The binder covered a surface made mostly of loops on a fimbrial protein from Pseudoalteromonas, where exposed backbone and small polar side chains sat among charged residues and a few hydrophobic ones. All structures and effects on binding described here were computed, so they are plausible guesses rather than measurements.

Target: MNKIKFLTLLLAFSGTVNASCNKYACEGVSNVVFSSVVATTDEVKIKFHEGTDATLSCSLDNDNAALLNSQSANYRNMQSMLLTAIAANLPIALKFDNTSPICEVESIEVKVVE

Starting antibody Fv: VH: EVQLVQSGAEVKKPGSSVKVSCKASGGTGRYGYISWVRQAPGQGLEWMGVIIPTFGKTNYAQKFQGRVTITADESTSTAYMELSSLRSEDTAVYYCARTEHQGGVFSYWGQGTLVTVSS VL: NFMLTQPHSVSESPGKTVTISCTRSSGSIGIRFVQWYQQRPGSAPTTVIYEDSKRPSGVPDRFSGSIDSSSNSASLTISGLKTEDEADYYCQSFLSRKMITVFGGGTKLTVL

This is the structural model for those sequences.
């Protein structure tokens, strides 16, 4: 009775999570969403793969990057979560500041996949 | 509040260039951007291009590519639009507009600058 | 690239309700925010709706915006029409990746 449910669950979980973006946010497996992460003197830049940002309502910079602002109250924790997700290629969700014309990261969620 | 004040009206001959200024005052955001929009007599709004001054990032409508240059001087909070090789159909009111919010909304508009191209 | 199509003109009596449509030619209307501007003769445009349905401070609540996925259009609705609402109205969408602005052709509202 439960063998079919167990096999179905395993097959559903073996699939890859593709990047998806809407007006407010992007999510997906880290290496599908990002091409690189760059630290500058004032901020961390999160570079997207070409086209990943197509539906976002904010604008990226000249390097096709979103900004993690060093003045954000939780900057260090968000930076650590970002790097951990990239290193382990974990699913990640980014939300952007809806009051900013450019893509400034407001929150980061790292998802655990069983 | 942000206010945008544009340079005065101009009369130009065909083949010449015009450069319109747009000075922002008030509490502008760090990453706001400036767009230029024109309106010929009796016509609708026509987007020309945009600059994000902090990034130096520009883009132009394909119709104006090669004739328009948009620049900004952050030290004076002033943006400029230069249109070259003027023709009679370039007679229009030229507006600057500033975006301080996601989604590309033009939150603040300049008063407009009439440019007349006549021979 | 896409176009936004508006009716050329609409008219209605004071106190009534009018709806101005803004139809997107390709791609879903709902994947981008739609803004609405009011322009009175001789004046610069002013924002009456942004992010599909939000009103800036000072815009009366009789102005409302909506999205209809089935007709692939946005709508500006003005209830309780006043003679001061007589103006040109433009919808606008924005492609943030290249910072491209698309305006509708404009609608002349006459209040009879």
């Amino acid at each position: 009775m439960n063998k079919i449910k167990f096999l179905t669950l395993l097959l559903a979980f073996s699939g890859t999570v593709n990047a998806s973006c809407n007006k407010y946010a992007c999510e997906g497996v880290s290496n599908v969403v990002f091409s690189s992460v760059v630290a500058t003197t004032d901020e961390v830049k999160i570079k997207f793969h070409e086209g990943t940002d197509a539906t976002l309502s904010c604008s990226l910079d000249n390097d096709n990057a979103a900004l993690l602002n060093s003045q954000s109250a939780n900057y260090r924790n968000m930076q650590s979560m970002l790097l951990t997700a990239i290193a382990a290629n974990l699913p990640i969700a980014l939300k952007f500041d809806n009051t900013s014309p450019i893509c400034e990261v407001e929150s980061i969620e790292v998802k655990v996949v069983e | 509040e942000v206010q945008l004040v544009q340079s005065g009206a101009e009369v130009k001959k065909p083949g010449s260039s015009v450069k319109v200024s747009c000075k922002a005052s008030g509490g502008t955001g760090r990453y706001g951007y400036i767009s230029w929009v024109r309106q010929a007599p009796g016509q609708g709004l026509e987007w020309m291009g945009v600059i994000i001054p902090t990034f130096g990032k520009t883009n132009y409508a394909q119709k104006f590519q090669g004739r328009v240059t948009i620049t900004a001087d952050e030290s004076t909070s002033t943006a400029y639009m230069e249109l070259s090789s003027l023709r009679s159909e370039d007679t229009a009111v030229y507006y600057c507009a500033r975006t301080e919010h996601q989604g590309g909304v033009f939150s603040y508009w300049g008063q407009g600058t009439l440019v007349t191209v006549s021979s | 690239n896409f176009m936004l199509t508006q009716p050329h003109s609409v008219s209605e009596s004071p106190g009534k309700t009018v709806t101005i449509s803004c139809t997107r030619s390709s791609g879903s209307i709902g994947i981008r925010f739609v803004q609405w501007y009011q322009q009175r003769p001789g004046s610069a445009p002013t924002t009456v709706i942004y992010e599909d349905s939000k009103r800036p401070s000072g815009v009366p609540d009789r102005f409302s915006g909506s999205i209809d996925s089935s007709s692939n259009s946005a709508s500006l609705t003005i209830s309780g029409l006043k003679t001061e609402d007589e103006a040109d109205y433009y919808c606008q969408s924005f492609l943030s990746r290249k910072m491209i602005t698309v305006f509708g052709g404009g609608t002349k509202l006459t209040v009879l």

Numbering runs sequentially along each chain. Binder residues carry a VH or VL label, and all others belong to the target.

## VH p.Phe55His

VH Phe55, in CDR-H2, rested against the target's Asp61 and Ile102, and its backbone hydrogen-bonded to Asn62. In silico, the histidine variant's affinity fell far below that of the start, which remained the current lead. It could not be placed reliably, perhaps because a smaller, more polar ring covered Ile102 poorly.

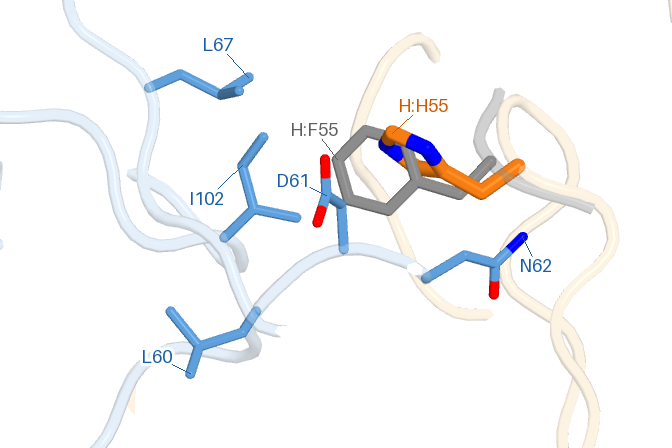
VH p.Phe55His laid onto the earlier pose, with the old side chain gray, the new one orange, and target residues including Asp61, Asn62 and Ile102 blue. Throughout, dashed lines are the polar contacts of just the one model drawn; only those that persist from model to model count as bonds in the text.

## VL p.Ile31Asp

VL Ile31, in CDR-L1, only grazed Lys23 and Thr55. Aspartate here strengthened predicted binding, and the variant became the current lead. The contacts stayed just as faint and did not explain the gain, though an acid may have suited this polar edge better than a hydrocarbon.

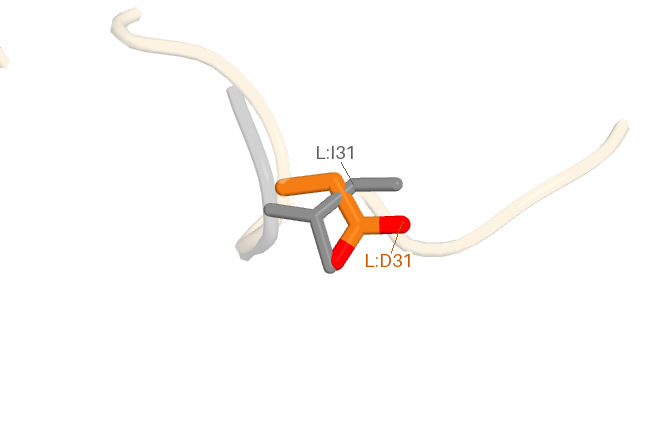
VL p.Ile31Asp, with no target residue close enough to draw.

## VH p.Lys57Phe

VH Lys57, in CDR-H2, hydrogen-bonded to the Leu60 backbone and leaned on Asn62. When phenylalanine went in, predicted affinity fell sharply, and the mutation was dropped. No dependable pose emerged, possibly because the ring could not donate that hydrogen bond.

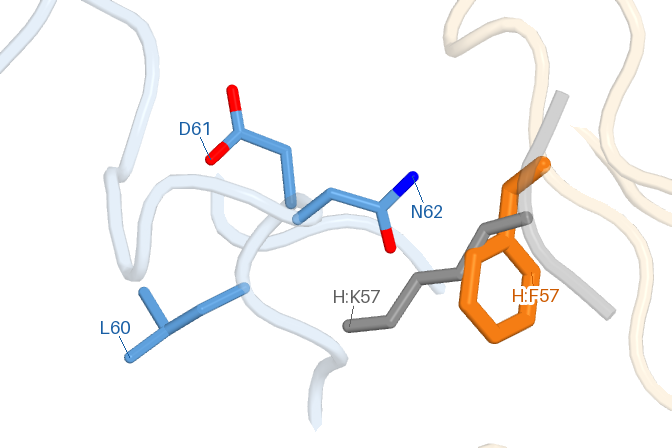
VH p.Lys57Phe beside target Leu60, Asp61 and Asn62.

## VH p.Ile52His and VH p.Lys57Tyr

In CDR-H2, VH Ile52 touched Ile102, while VH Lys57 reached Leu60 and Asn62. This variant was predicted to be a far weaker binder than the current lead and was set aside. Its placement was uncertain. Neither mutation was isolated, but both aromatic replacements of VH Lys57 were consistent with a preference for a flexible, positive donor.

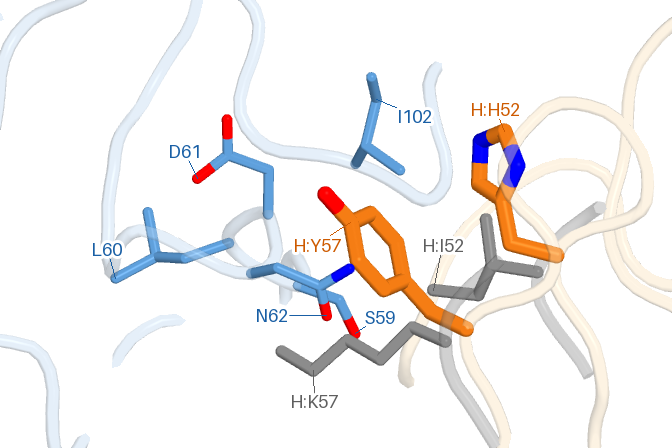
VH p.Ile52His and VH p.Lys57Tyr laid onto the earlier pose, near target Leu60, Asn62 and Ile102.

## VL p.Arg32Lys and VL p.Phe33Asp

In CDR-L1, VL Arg32 hydrogen-bonded to the Ala54 backbone, and VL Phe33 nestled against Lys23, Tyr24 and Ser57. The takeaway: modelled binding deteriorated badly, so the current lead stayed. There was no trustworthy pose to inspect. Lost aromatic packing was a plausible cause, although the lysine may have contributed.

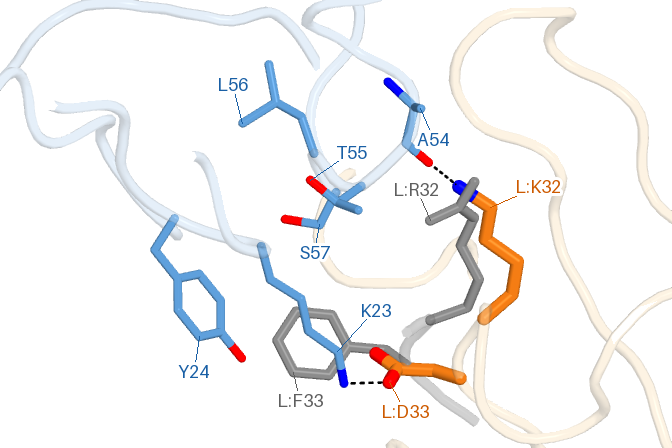
VL p.Arg32Lys and VL p.Phe33Asp near target Lys23, Tyr24, Ala54 and Ser57.

## VH p.Gln102Ala and VL p.Arg32Asn

VH Gln102, in CDR-H3, hydrogen-bonded to Ser57, lay against it and Asn98, and paired backbones with Ser100. VL Arg32 bonded to the Ala54 backbone. In silico, affinity improved over the current lead, and both mutations were carried forward.

VH Ala102 touched Ser57, Cys58 and Asn98, and paired backbones with Asn98 as well as Ser100. VL Asn32 merely brushed Lys23 and Thr55, while VL Asp31 settled onto Thr55. The small alanine may have let CDR-H3 sit closer, but the credit belonged to the pair.

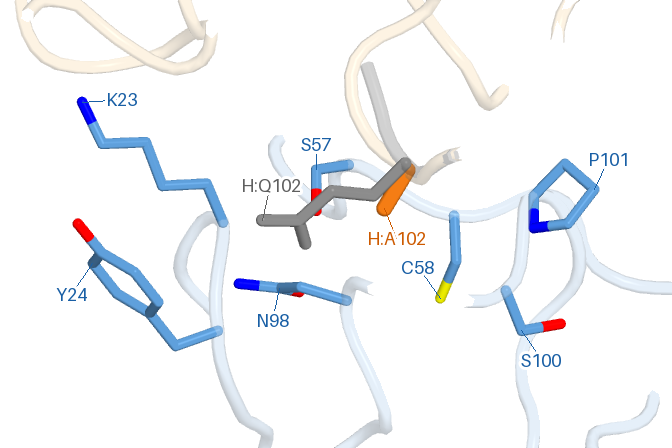
VH p.Gln102Ala among target Ser57, Cys58, Asn98 and Ser100.

## VL p.Asn32Asp

VL Asn32 sat at the fringe of Lys23 and Thr55. Aspartate here weakened predicted binding and was not kept. It skimmed only Lys23, while VL Asp31 lost its packing against Thr55 and VL Arg97 its packing against Asp53. Adjacent negative charges may have unsettled CDR-L1.

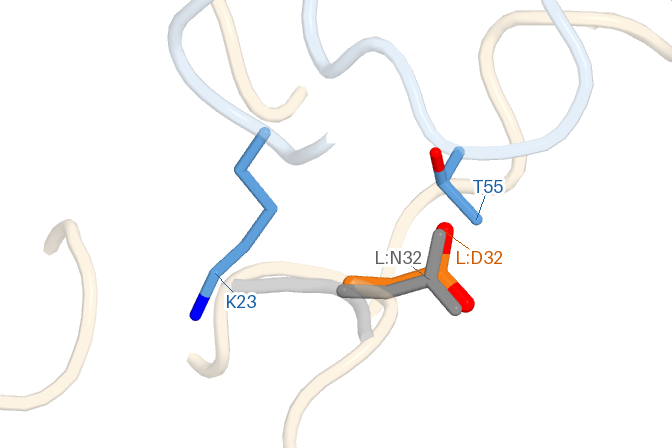
VL p.Asn32Asp near target Lys23 and Thr55.

## VH p.Tyr33Gly and VH p.Gly103Asn

VH Tyr33, in CDR-H1, covered Pro101 and hydrogen-bonded to its backbone and to Ser59. VH Gly103, in CDR-H3, paired backbones with Ser57. With both mutations in, expected affinity plunged, leaving the current lead in place. The binding geometry was unresolved. Uncovering Pro101 or crowding the approach to Ser57 could each have been responsible.

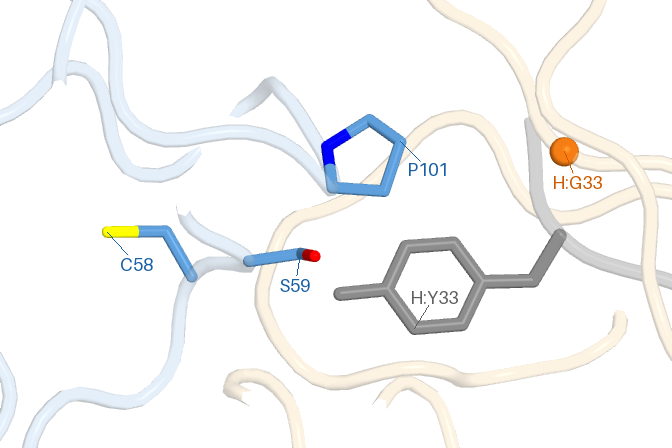
VH p.Tyr33Gly beside target Cys58, Ser59 and Pro101.

## VH p.Tyr31Arg and VL p.Ser96Asn

VH Tyr31, in CDR-H1, lay across Leu67, Ile102 and Glu104. VL Ser96, in CDR-L3, hydrogen-bonded to the Leu56 and Cys58 backbones and touched Ser57 and Cys58. The variant was a much weaker predicted binder than the current lead and was discarded.

VH Arg31 formed salt bridges with Glu43 and Glu104 but left Leu67. VL Asn96 kept the hydrogen bonds but lost the packing against Cys58. The new charge pairs apparently did not make up for a poorer fit.

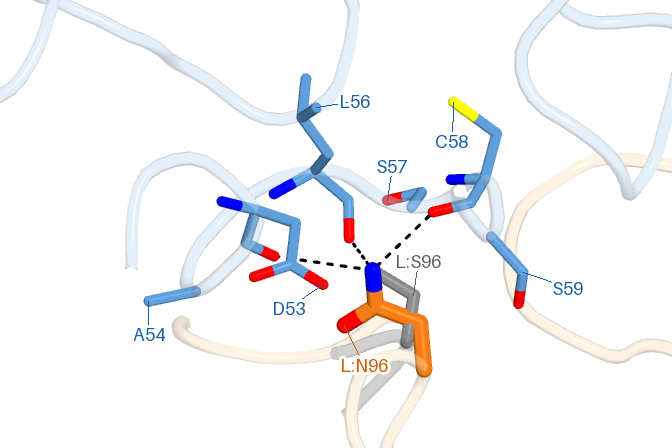
VL p.Ser96Asn beside target Leu56, Ser57 and Cys58.

## VH p.Gly32Leu and VL p.Phe33Leu

VH Gly32, in CDR-H1, scarcely reached Pro101, while VL Phe33 met Lys23, Tyr24 and Ser57. The upshot was a steep decline in computed binding, and neither mutation was kept.

VH Leu32 found no lasting contact, and VL Leu33 kept the ring's partners, so the contacts explained little. CDR-H1 may have needed glycine's flexibility, or leucine may have been a poor substitute for a flat ring.

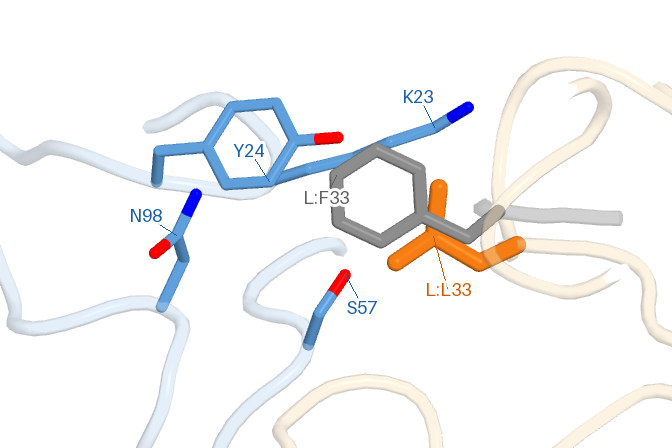
VL p.Phe33Leu among target Lys23, Tyr24, Ser57 and Asn98.

## VL p.Phe33Asn and VL p.Glu51Ser

VL Phe33 lay against Lys23, Tyr24 and Ser57, and VL Glu51, in CDR-L2, grazed Asn98. In silico, affinity dropped far below the current lead's, and the variant was shelved.

VL Asn33 hydrogen-bonded to Lys23 and Tyr24, while VL Ser51 just reached Tyr24. Polar bonds seemed not to replace aromatic packing, though losing the glutamate could also have mattered.

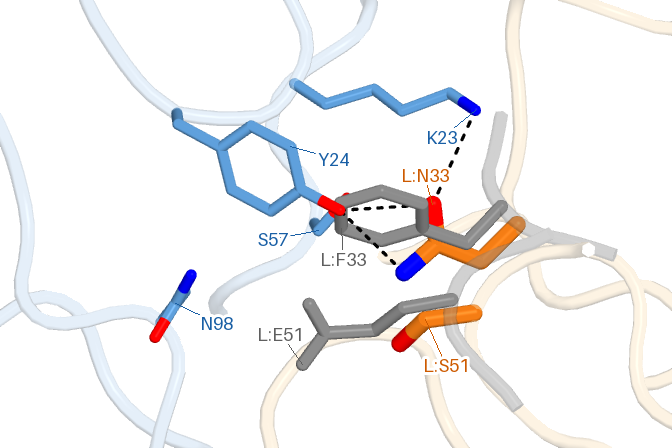
VL p.Phe33Asn and VL p.Glu51Ser near target Lys23, Tyr24, Ser57 and Asn98.

## VL p.Gly30Trp and VL p.Phe94Asn

The backbone of VL Gly30, in CDR-L1, hydrogen-bonded to Lys23, and VL Phe94, in CDR-L3, lightly touched Ser57 and Ser59. Together the mutations greatly weakened predicted binding and were dropped. No convincing complex formed. Tryptophan may have crowded its loop, or removing the phenylalanine may have cost CDR-L3 internal support.

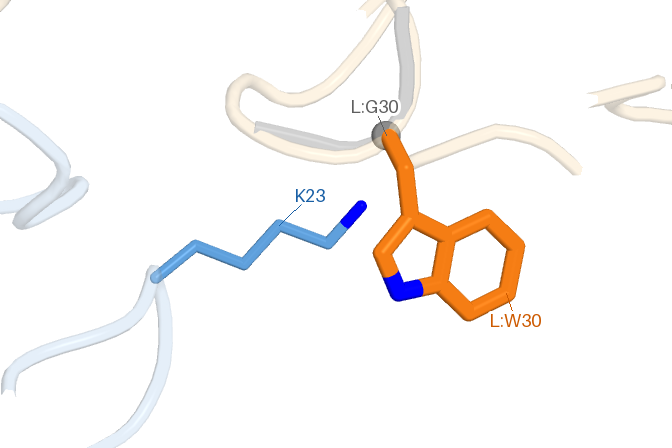
VL p.Gly30Trp laid onto the earlier pose, beside target Lys23.

## VH p.Ala102Leu

VH Ala102 fitted against Ser57, Cys58 and Asn98, pairing backbones with Asn98 and Ser100. When leucine took its place, modelled affinity fell steeply, so alanine stayed.

Leucine kept those contacts and added Tyr24, but VL Asp31 came off Thr55, and VL Arg97 off Gly51 and Ala54. The branched side chain may have wedged the light chain away.

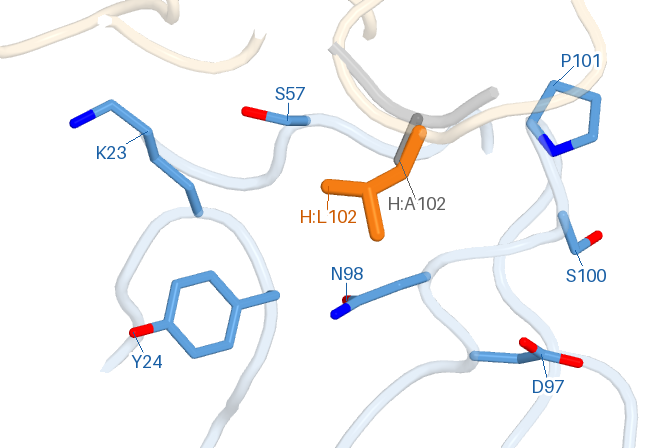
VH p.Ala102Leu among target Tyr24, Ser57, Asn98 and Ser100.

## VH p.Tyr33Leu and VL p.Ser96Gly

VH Tyr33 covered Pro101, hydrogen-bonding to its backbone and to Ser59. VL Ser96 touched Ser57 and Cys58, bonding to the Leu56 and Cys58 backbones. This variant was predicted to bind more strongly than the current lead and replaced it.

VH Leu33 still covered Pro101, without the hydrogen bonds. VL Gly96 used its own backbone to bond with Ser59 and the Leu56 backbone. Nearby, VL Asn32 and VL Arg97 gained hydrogen bonds to the backbones of Ala54 and His49, respectively. Smaller side chains may have allowed closer seating, though neither mutation was tested alone.

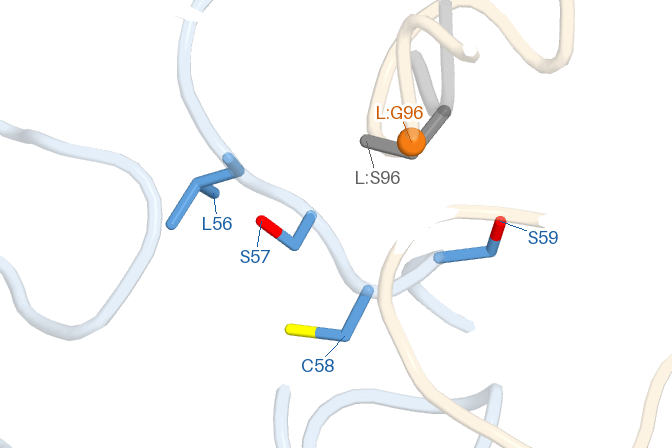
VL p.Ser96Gly beside target Leu56, Ser57, Cys58 and Ser59.

## VL p.Phe33Tyr and VL p.Gly96Gln

VL Phe33 still met Lys23, Tyr24 and Ser57, and VL Gly96 bonded to Leu56 and Ser59. The bottom line: predicted binding deteriorated severely, and the current lead stood.

The pose shifted. VL Tyr33 had no stable contact, VL Gln96 bonded to the Ser57 and Ser100 backbones, and VH Ala102 lost its backbone pairing with Asn98. Either the long glutamine or the added hydroxyl could have displaced the binder.

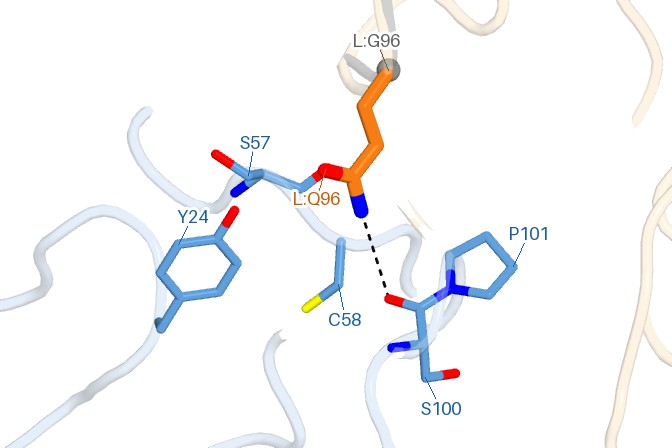
VL p.Gly96Gln near target Tyr24, Ser57 and Ser100, with the old binder laid onto the new pose.

## What this target wants

The best design, predicted to bind far better than the start, combined VH p.Tyr33Leu, VH p.Gln102Ala, VL p.Ile31Asp, VL p.Arg32Asn and VL p.Ser96Gly. Its interface was modelled with confidence.

Final sequence: VH: EVQLVQSGAEVKKPGSSVKVSCKASGGTGRYGLISWVRQAPGQGLEWMGVIIPTFGKTNYAQKFQGRVTITADESTSTAYMELSSLRSEDTAVYYCARTEHAGGVFSYWGQGTLVTVSS VL: NFMLTQPHSVSESPGKTVTISCTRSSGSIGDNFVQWYQQRPGSAPTTVIYEDSKRPSGVPDRFSGSIDSSSNSASLTISGLKTEDEADYYCQSFLGRKMITVFGGGTKLTVL

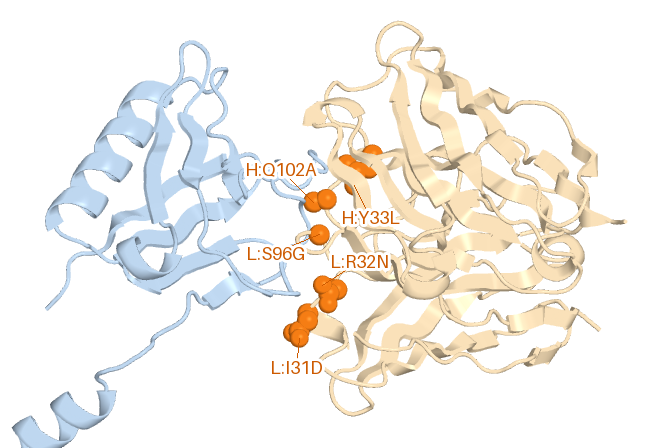
The whole final complex, with the target pale blue, the binder pale orange, and side chains that differ from the start as orange spheres.

At the center, the predictions favored small residues that brought backbone to backbone: VH Ala102 against Asn98 and Ser100, VH Gly103 against Ser57, and VL Gly96 against Leu56.

Around them, they favored hydrophobic cover, with VH Tyr31, VH Ile52 and VH Phe55 surrounding Ile102, VH Leu33 over Pro101, and VL Phe33 against Lys23, Tyr24 and Ser57. Polar side chains completed the interface: VH Lys57 bonded to the Leu60 and Asp61 backbones, VL Arg97 to Asn64 and the His49 backbone, and VL Asn32 to the Ala54 backbone. VL Asp31 rested on Thr55, and VL Asp52 formed a salt bridge with Lys23.

Single mutations argued against histidine at VH 55, phenylalanine at VH 57, leucine at VH 102 and aspartate at VL 32 next to VL Asp31. Paired mutations suggested, less directly, keeping VL Phe33 and the interface glycines. Overall, the predictions favored a close fit to the target's loops over new contacts that disturbed it.